The target is an EVE domain-containing protein from Bacillus.

Target sequence: MPKAYLVNTNKSQNPLNEAEMLEEQKVAAYYSPWKYLINHIEANDMVFLYSNGNGIIARGIGSGIIEKAGEEDLEHFMPLLQFEKLEEPLPPSGIVQLAQGVTDENYKIKWNQTLIHLQGFIGEEIWRYITKNNL

Starting minibinder sequence: DDELFDEFLGIASKYQRIVMALQLFKKSGSTDKEIEKFLLEKAIEYADKFIEITEKVKAEGKNPYGLSKEIMEEMKEEAAKPKAYAEEKLKEV

Structure prediction before any mutation:
Amino acid sequence: MPKAYLVNTNKSQNPLNEAEMLEEQKVAAYYSPWKYLINHIEANDMVFLYSNGNGIIARGIGSGIIEKAGEEDLEHFMPLLQFEKLEEPLPPSGIVQLAQGVTDENYKIKWNQTLIHLQGFIGEEIWRYITKNNL
Amino acid sequence: DDELFDEFLGIASKYQRIVMALQLFKKSGSTDKEIEKFLLEKAIEYADKFIEITEKVKAEGKNPYGLSKEIMEEMKEEAAKPKAYAEEKLKEV
């Protein structure tokens, strides 16, 4: 079963990084060791781009192809298939509620990380919700 | 148990900020040799700290990021480049 990931687009607080991910339809991370976190994402994994202060702003499917860019390969990235930018962000409270709906009321997400692993069935619930509600 | 990894991330953050500062200094065209010397010396210092702490994390085997030993070796080799650059540039100052 494919896994799911929440990937923080603005943990470095560089707004150009988030804009580039949206424009180029990719997931990226920057500098060692954070750039190597992209290696966890495999082909067919669900990827949700998460913006601090907003929530999920885009989604896609991992291509499984890891590319490098910038001076000294400071950026590692993966093109995303089926990429869609949300019209309205799915806020953190909504993400937690969806996860709790398929797990239990005590389920918690450890925020404040560049890459957050979610079990595939949690990712599927979030994916279906976004699709059903045309977010 | 995550204390070592938290220290690793802290050193990594400082190391990357110094490397970025050197890149910006070079691109700025500044001729301030005292600032340049400071940044070069800090780059060596934090590259050494980053290499050392990366080796400790590799040896301890606990890392929440799941970084392979191969990747950790690559990170050490990566840090050697700005260190070597800084060492060479300091000979010119």

Every structure and outcome here is computed rather than measured, and each effect comes from comparing predicted interfaces.

Trial 1. Do F50M and K81I together improve the starting design's binding to the target?

Prediction: No, the pair is roughly neutral. The binder's F50, in helix 2, only grazes the target's S32, and methionine makes no lasting contact there. In helix 3, isoleucine brushes the target's E72 just as K81 does. Neither original residue has much contact to lose, which may be why little changes. The starting design remains the running best.

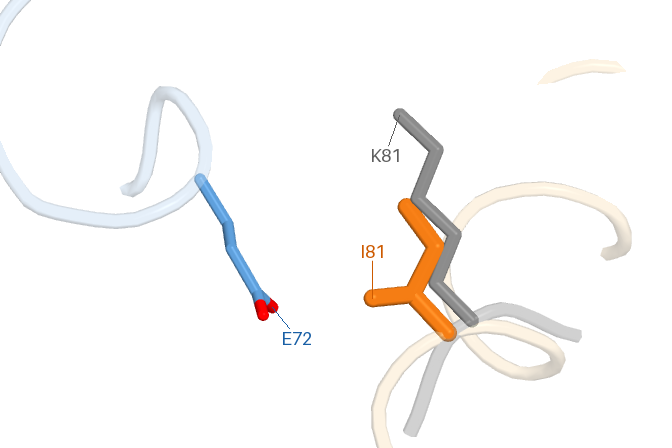
K81I beside the target's E72, with the old side chain in gray, the new one in orange and target residues in blue. Dashes in these pictures mark polar contacts in a single prediction; the discussion ignores those that don't recur across predictions.

Trial 2. Would F8Y with A12L help or hurt the interaction with the target?

Prediction: Hurt, and badly. Both positions lie in helix 1, where F8 rests on the target's P33 and A12 on its W34. In the variant, Y8 leaves P33 to lie against the target's H40 and hydrogen bond with it. L12 reaches the target's P33, W34 and L37, with a backbone hydrogen bond to W34. These contacts look attractive, but they belong to a different binding pose. The added bulk may not fit the original one, though neither edit can be blamed separately. Both are dropped.

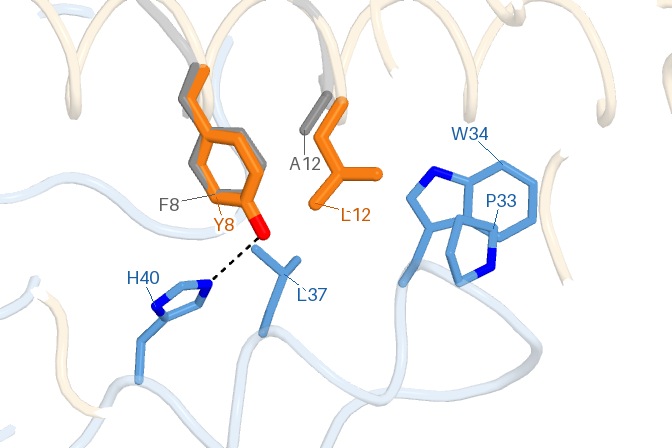
A12L and F8Y near the target's P33, W34, L37 and H40, with the earlier binder overlaid on the variant.

Trial 3. Does the F8W, E78D variant represent an improvement in binding?

Prediction: Yes, an improvement. W8 stays on the target's P33, offering a broader aromatic face of the kind that suits a proline ring. In helix 3, the shorter D78 gives up glutamate's hydrogen bond to the target's S32 but keeps the salt bridge with its K35.

Other contacts adjust. The binder's A12 moves from the target's W34 to P33, while the binder's L9 and Y65 lose P33. The binder's V19 and Q23 gain the target's Y31 and L74, respectively. Helix 1 may be better seated, but the credit belongs to the pair. Both edits are carried forward in the new running best.

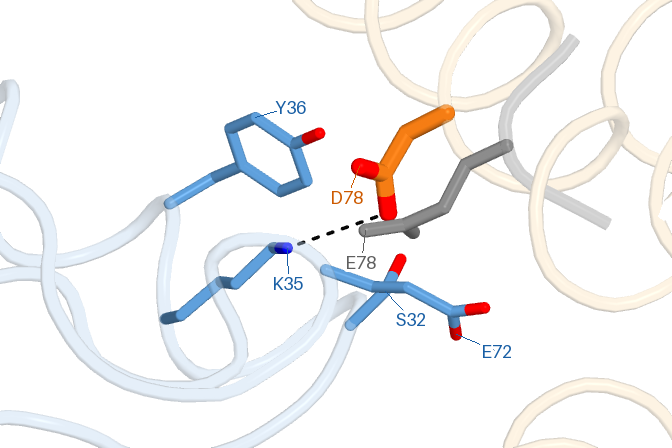
E78D with the target's S32, K35, Y36 and E72.

Trial 4. Does combining A12P with L67W improve binding?

Prediction: No, it makes binding much worse, and the binder can no longer be placed reliably. In the running best, A12 touches the target's P33, and the loop residue L67 nestles against the target's Y36, L37 and H40. Proline tends to disrupt a helix, and tryptophan could crowd the space that leucine fills. Either or both could be responsible, and neither is kept.

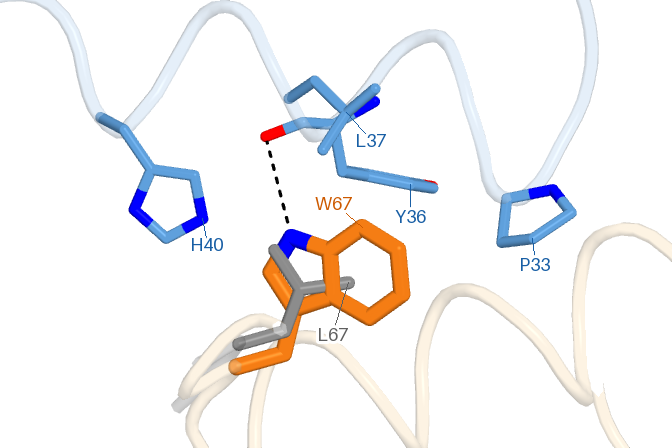
L67W with the target's P33, Y36, L37 and H40.

Trial 5. Would M20H help or hurt the interaction?

Prediction: Hurt. Histidine at this helix 1 position still touches the target's Y31, as methionine does, so the visible losses lie elsewhere. The binder's Q23 leaves the target's L74, its K81 loses a salt bridge with the target's D73, and its P82 leaves the target's E72. In this setting, a stiffer, more polar side chain may alter how the binder sits. M20 stays.

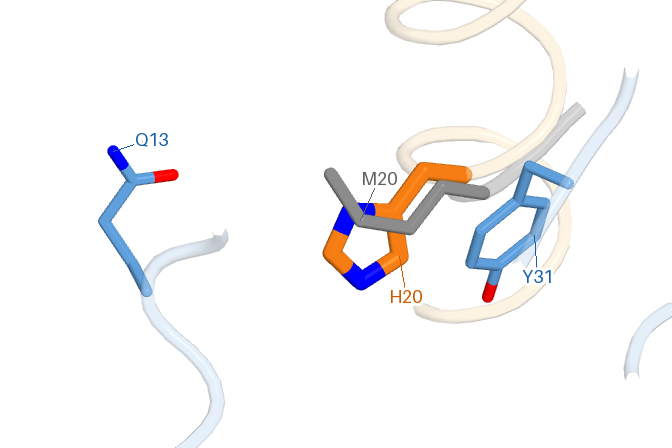
M20H with the target's Q13 and Y31.

Trial 6. Does the Y15H, Y65K variant represent an improvement?

Prediction: No, a large regression, with no dependable model of the complex. Y15, in helix 1, has only a glancing contact with the target's S32. The binder's loop residue Y65 does more, lying against the target's W34 and L37 and making a backbone hydrogen bond to its H40. Lysine seems a poor substitute for a ring on that hydrophobic surface, but the pairing leaves its share of the damage unknown. Both tyrosines are retained.

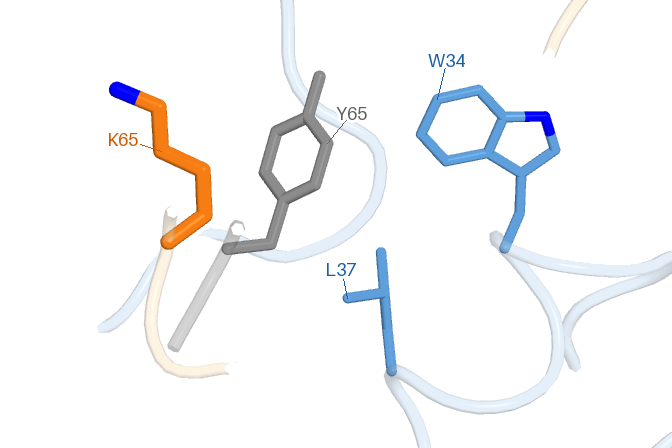
Y65K near the target's W34 and L37, with the variant overlaid on the earlier design's pose.

Trial 7. Does L67K improve binding?

Prediction: No, it makes binding far worse. Lysine in this loop keeps leucine's contact with the target's H40, but abandons its Y36 and L37 for E42. The whole pose shifts: the binder's W8 and A12 slide from the target's P33 to W34, and its V19 loses the target's Y31. A new salt bridge from the binder's D6 to the target's K110 does not make up the difference. The likely lesson is that a charge is poorly suited to the nonpolar surface around the target's Y36. L67 stays.

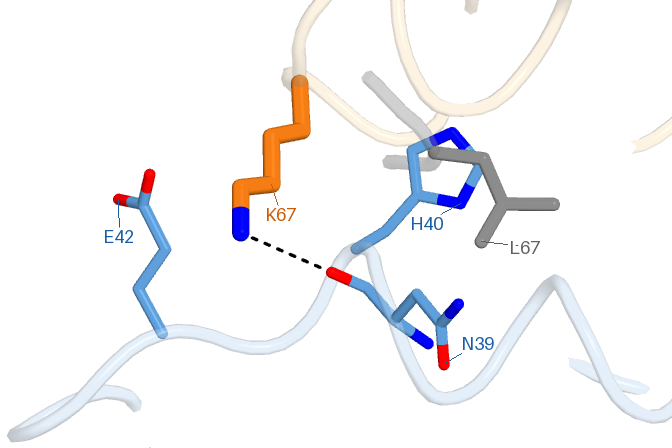
L67K near the target's N39, H40 and E42, with the earlier binder overlaid on the variant.

Trial 8. Would D78I help or hurt the interaction?

Prediction: Hurt, severely, leaving the binder's position uncertain. D78 in helix 3 pairs with the target's K35, as glutamate does in the starting design. Isoleucine cannot form that salt bridge and would leave the lysine facing a hydrocarbon side chain. This suggests that negative charge matters here, and the aspartate is kept.

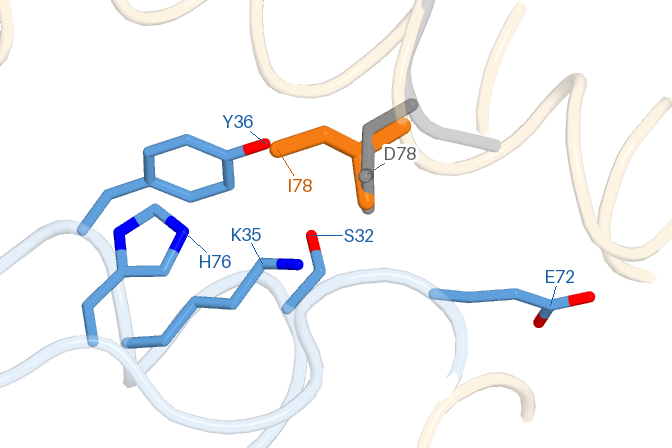
D78I near the target's S32, K35, Y36, E72 and H76, with the variant overlaid on the earlier design's pose.

Trial 9. Does the Q16M variant represent an improvement?

Prediction: No; binding is neither better nor worse. Q16, in helix 1, leans on the target's Y31. Methionine, similarly long and flexible, preserves that contact and also reaches the target's W34, while the binder's K81 loses its salt bridge with the target's D73. Glutamine's polar tip appears dispensable, but the running best is unchanged.

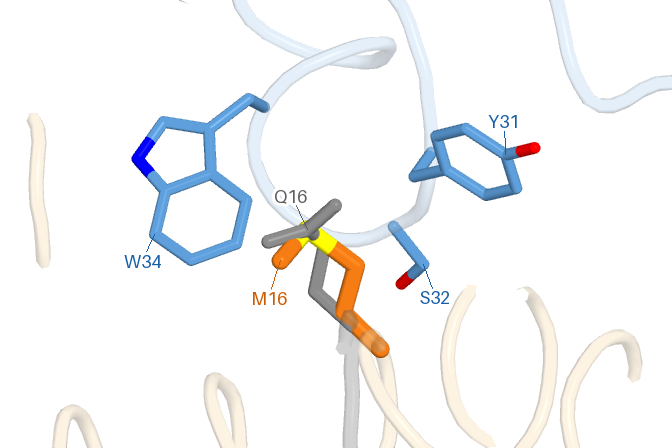
Q16M with the target's Y31, S32 and W34.

Trial 10. Does Q16W improve binding?

Prediction: No, it makes binding worse. Tryptophan keeps the target's Y31, extends to its S32 and L74, and hydrogen bonds to the S32 backbone. Its neighbors rearrange: the binder's A12 trades the target's P33 for W34, V19 loses the target's Y31, and Q23 trades the target's L74 for a hydrogen bond to E71. The binder's L9 also regains the target's P33. The large ring seems to win its contacts by unseating the helix around it, so Q16 stays.

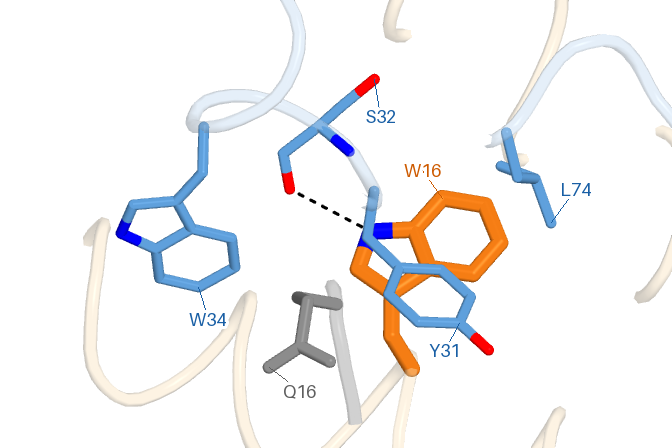
Q16W with the target's Y31, S32, W34 and L74.

Trial 11. Would Y15F help or hurt the interaction?

Prediction: Hurt, by a wide margin, and no trustworthy binding arrangement emerges. The edit removes only a hydroxyl from a helix 1 residue that scarcely reaches the target's S32, so the contacts do not explain the result. It does show that changing Y15 can be damaging alone, a further reason not to pin trial 6 on Y65K. The edit is dropped.

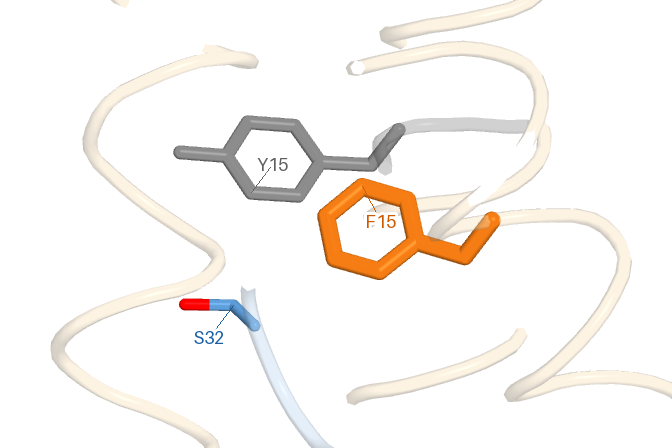
Y15F beside the target's S32.

Trial 12. Does the Q16A, M20H variant represent an improvement?

Prediction: No; binding is about the same. In helix 1, A16 touches the target's W34 instead of Y31, while H20 keeps methionine's contact with Y31. The binder's Y65 gains a hydrogen bond to the target's W34, and its L9, Q23 and L67 lose the target's W34, L74 and L37, respectively. Since M20H alone is unfavorable, Q16A appears to offset it, perhaps by freeing room one helical turn away. The pair is not carried forward.

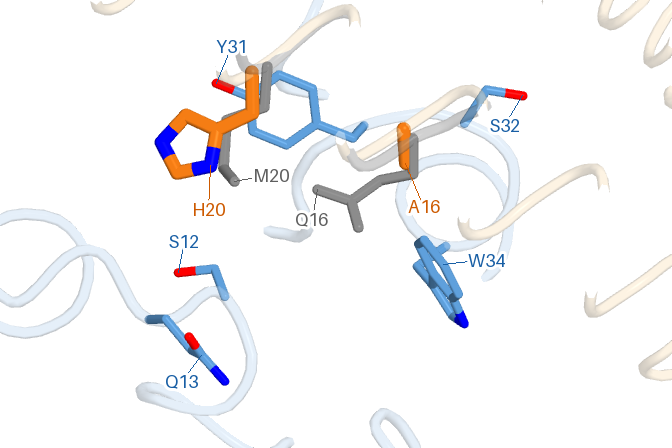
Q16A and M20H with the target's S12, Q13, Y31, S32 and W34.

Trial 13. Does F50Y improve binding?

Prediction: Yes. In the running best, F50 in helix 2 only skims the target's S32 and P33. Tyrosine settles against S32 and hydrogen bonds to it. The added hydroxyl plausibly explains the gain, since it gives the serine a polar partner that neither phenylalanine nor the earlier methionine supplies. The improvement comes even though the binder's L67 loses the target's L37 and H40, and its M75 loses the target's P33. F50Y joins F8W and E78D in the new running best.

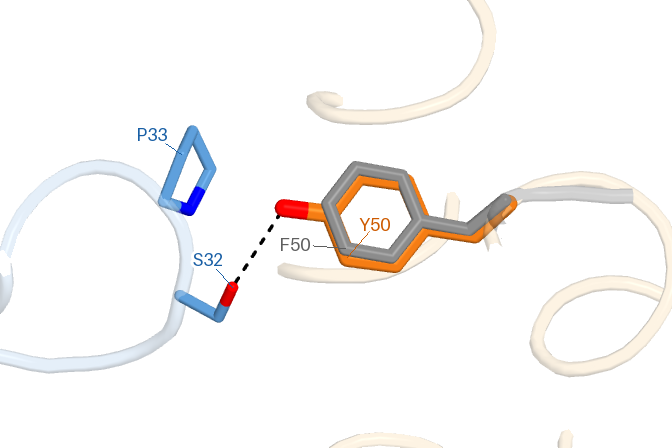
F50Y with the target's S32 and P33.

Trial 14. Would K26Y help or hurt the interaction?

Prediction: Hurt. K26, in helix 1, forms a salt bridge with the target's E71, and tyrosine finds no consistent partner in its place. The binder's V19 and P82 also lose the target's Y31 and E72, although its A12 gains the target's W34 and its Y50 and M75 gain P33. The positive charge probably helps hold the binder against this acidic loop, and K26 stays.

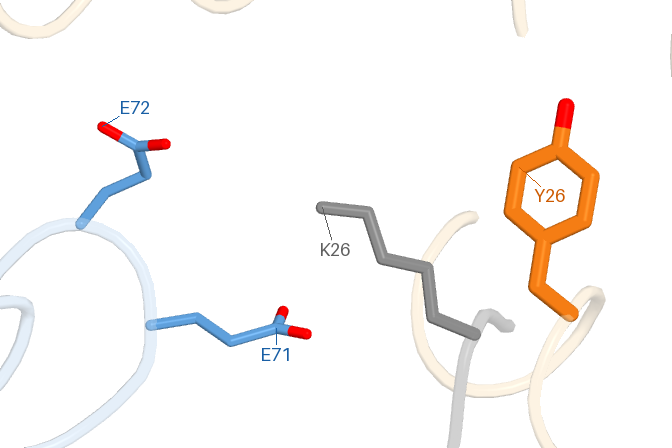
K26Y with the target's E71 and E72.

Trial 15. Does the Y15Q variant represent an improvement?

Prediction: No, a regression. Glutamine loses even tyrosine's faint contact with the target's S32. The binder's E74 loses a salt bridge with the target's K68, and its P82 leaves the target's E72. Meanwhile the binder's Y65 and D78 gain hydrogen bonds to the target's W34 and S32, and its M75 regains the target's P33. Every variant that replaces Y15 fares worse, so this tyrosine may support the binder's own shape, though the contacts cannot establish that. It is retained.

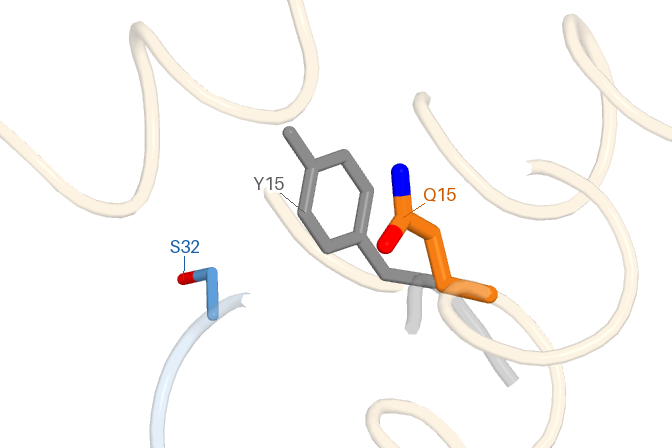
Y15Q beside the target's S32.

Trial 16. Does S13N improve binding?

Prediction: No, it is roughly neutral. Serine and asparagine are both small and polar, and each only brushes the target's W34 from helix 1. The binder's Q23 gains a hydrogen bond to the target's E72 without a clear benefit. Position 13 seems peripheral, and the running best stands.

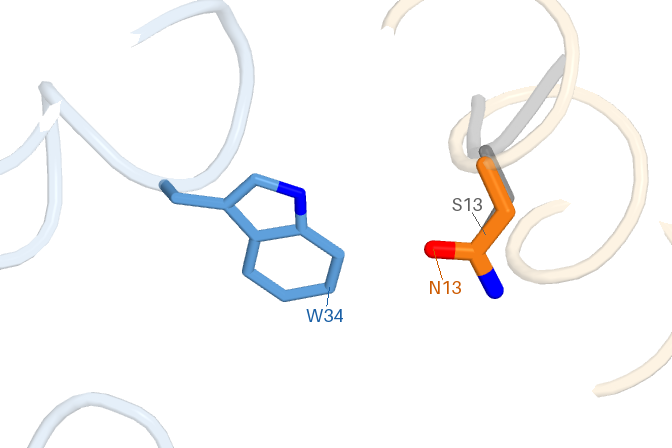
S13N beside the target's W34.

The best design overall is the one from trial 13, carrying F8W, F50Y and E78D. It is predicted to bind better than the start, and its interface is modelled with confidence.

Final sequence: DDELFDEWLGIASKYQRIVMALQLFKKSGSTDKEIEKFLLEKAIEYADKYIEITEKVKAEGKNPYGLSKEIMEEMKEDAAKPKAYAEEKLKEV

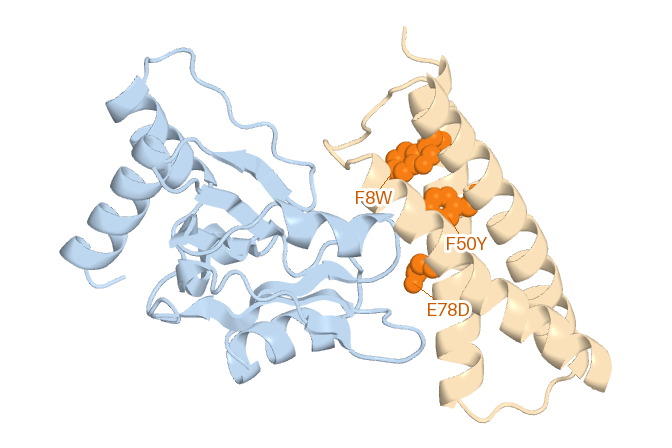
The whole final complex, with the target in pale blue, the binder in pale orange and the side chains that differ from the start as orange spheres.

What does this target want from a binder? The predictions favor close, largely nonpolar contact along the target's stretch from Y31 to L37. The binder's W8 and small A12 meet the target's P33, while its L9 and Y65 cover the target's W34, with Y65 also reaching L37 and making a backbone hydrogen bond to H40. The binder's L67, I71, E74 and M75 surround the target's Y36. Its Q16, V19 and M20 lie against the target's Y31, to which the binder's Q23 adds a hydrogen bond.

The predictions also favor well-matched polar partners: tyrosine at binder position 50 for the target's S32, an acid at 78 for the target's K35, and lysine at 26 for the target's E71. Salt bridges from the binder's E74 and K81 to the target's K68 and D73 are present too, although the latter appears expendable.

They argue against removing the charges at binder positions 26 and 78, putting lysine at 67, crowding 16 with tryptophan, introducing histidine at 20 on its own, or replacing Y15, however slight its contact looks. Leucine or proline at 12, tyrosine at 8, lysine at 65 and tryptophan at 67 are suspect, but appear only in paired edits. Extra contacts from one side chain are a poor guide when they come at the expense of the surrounding fit.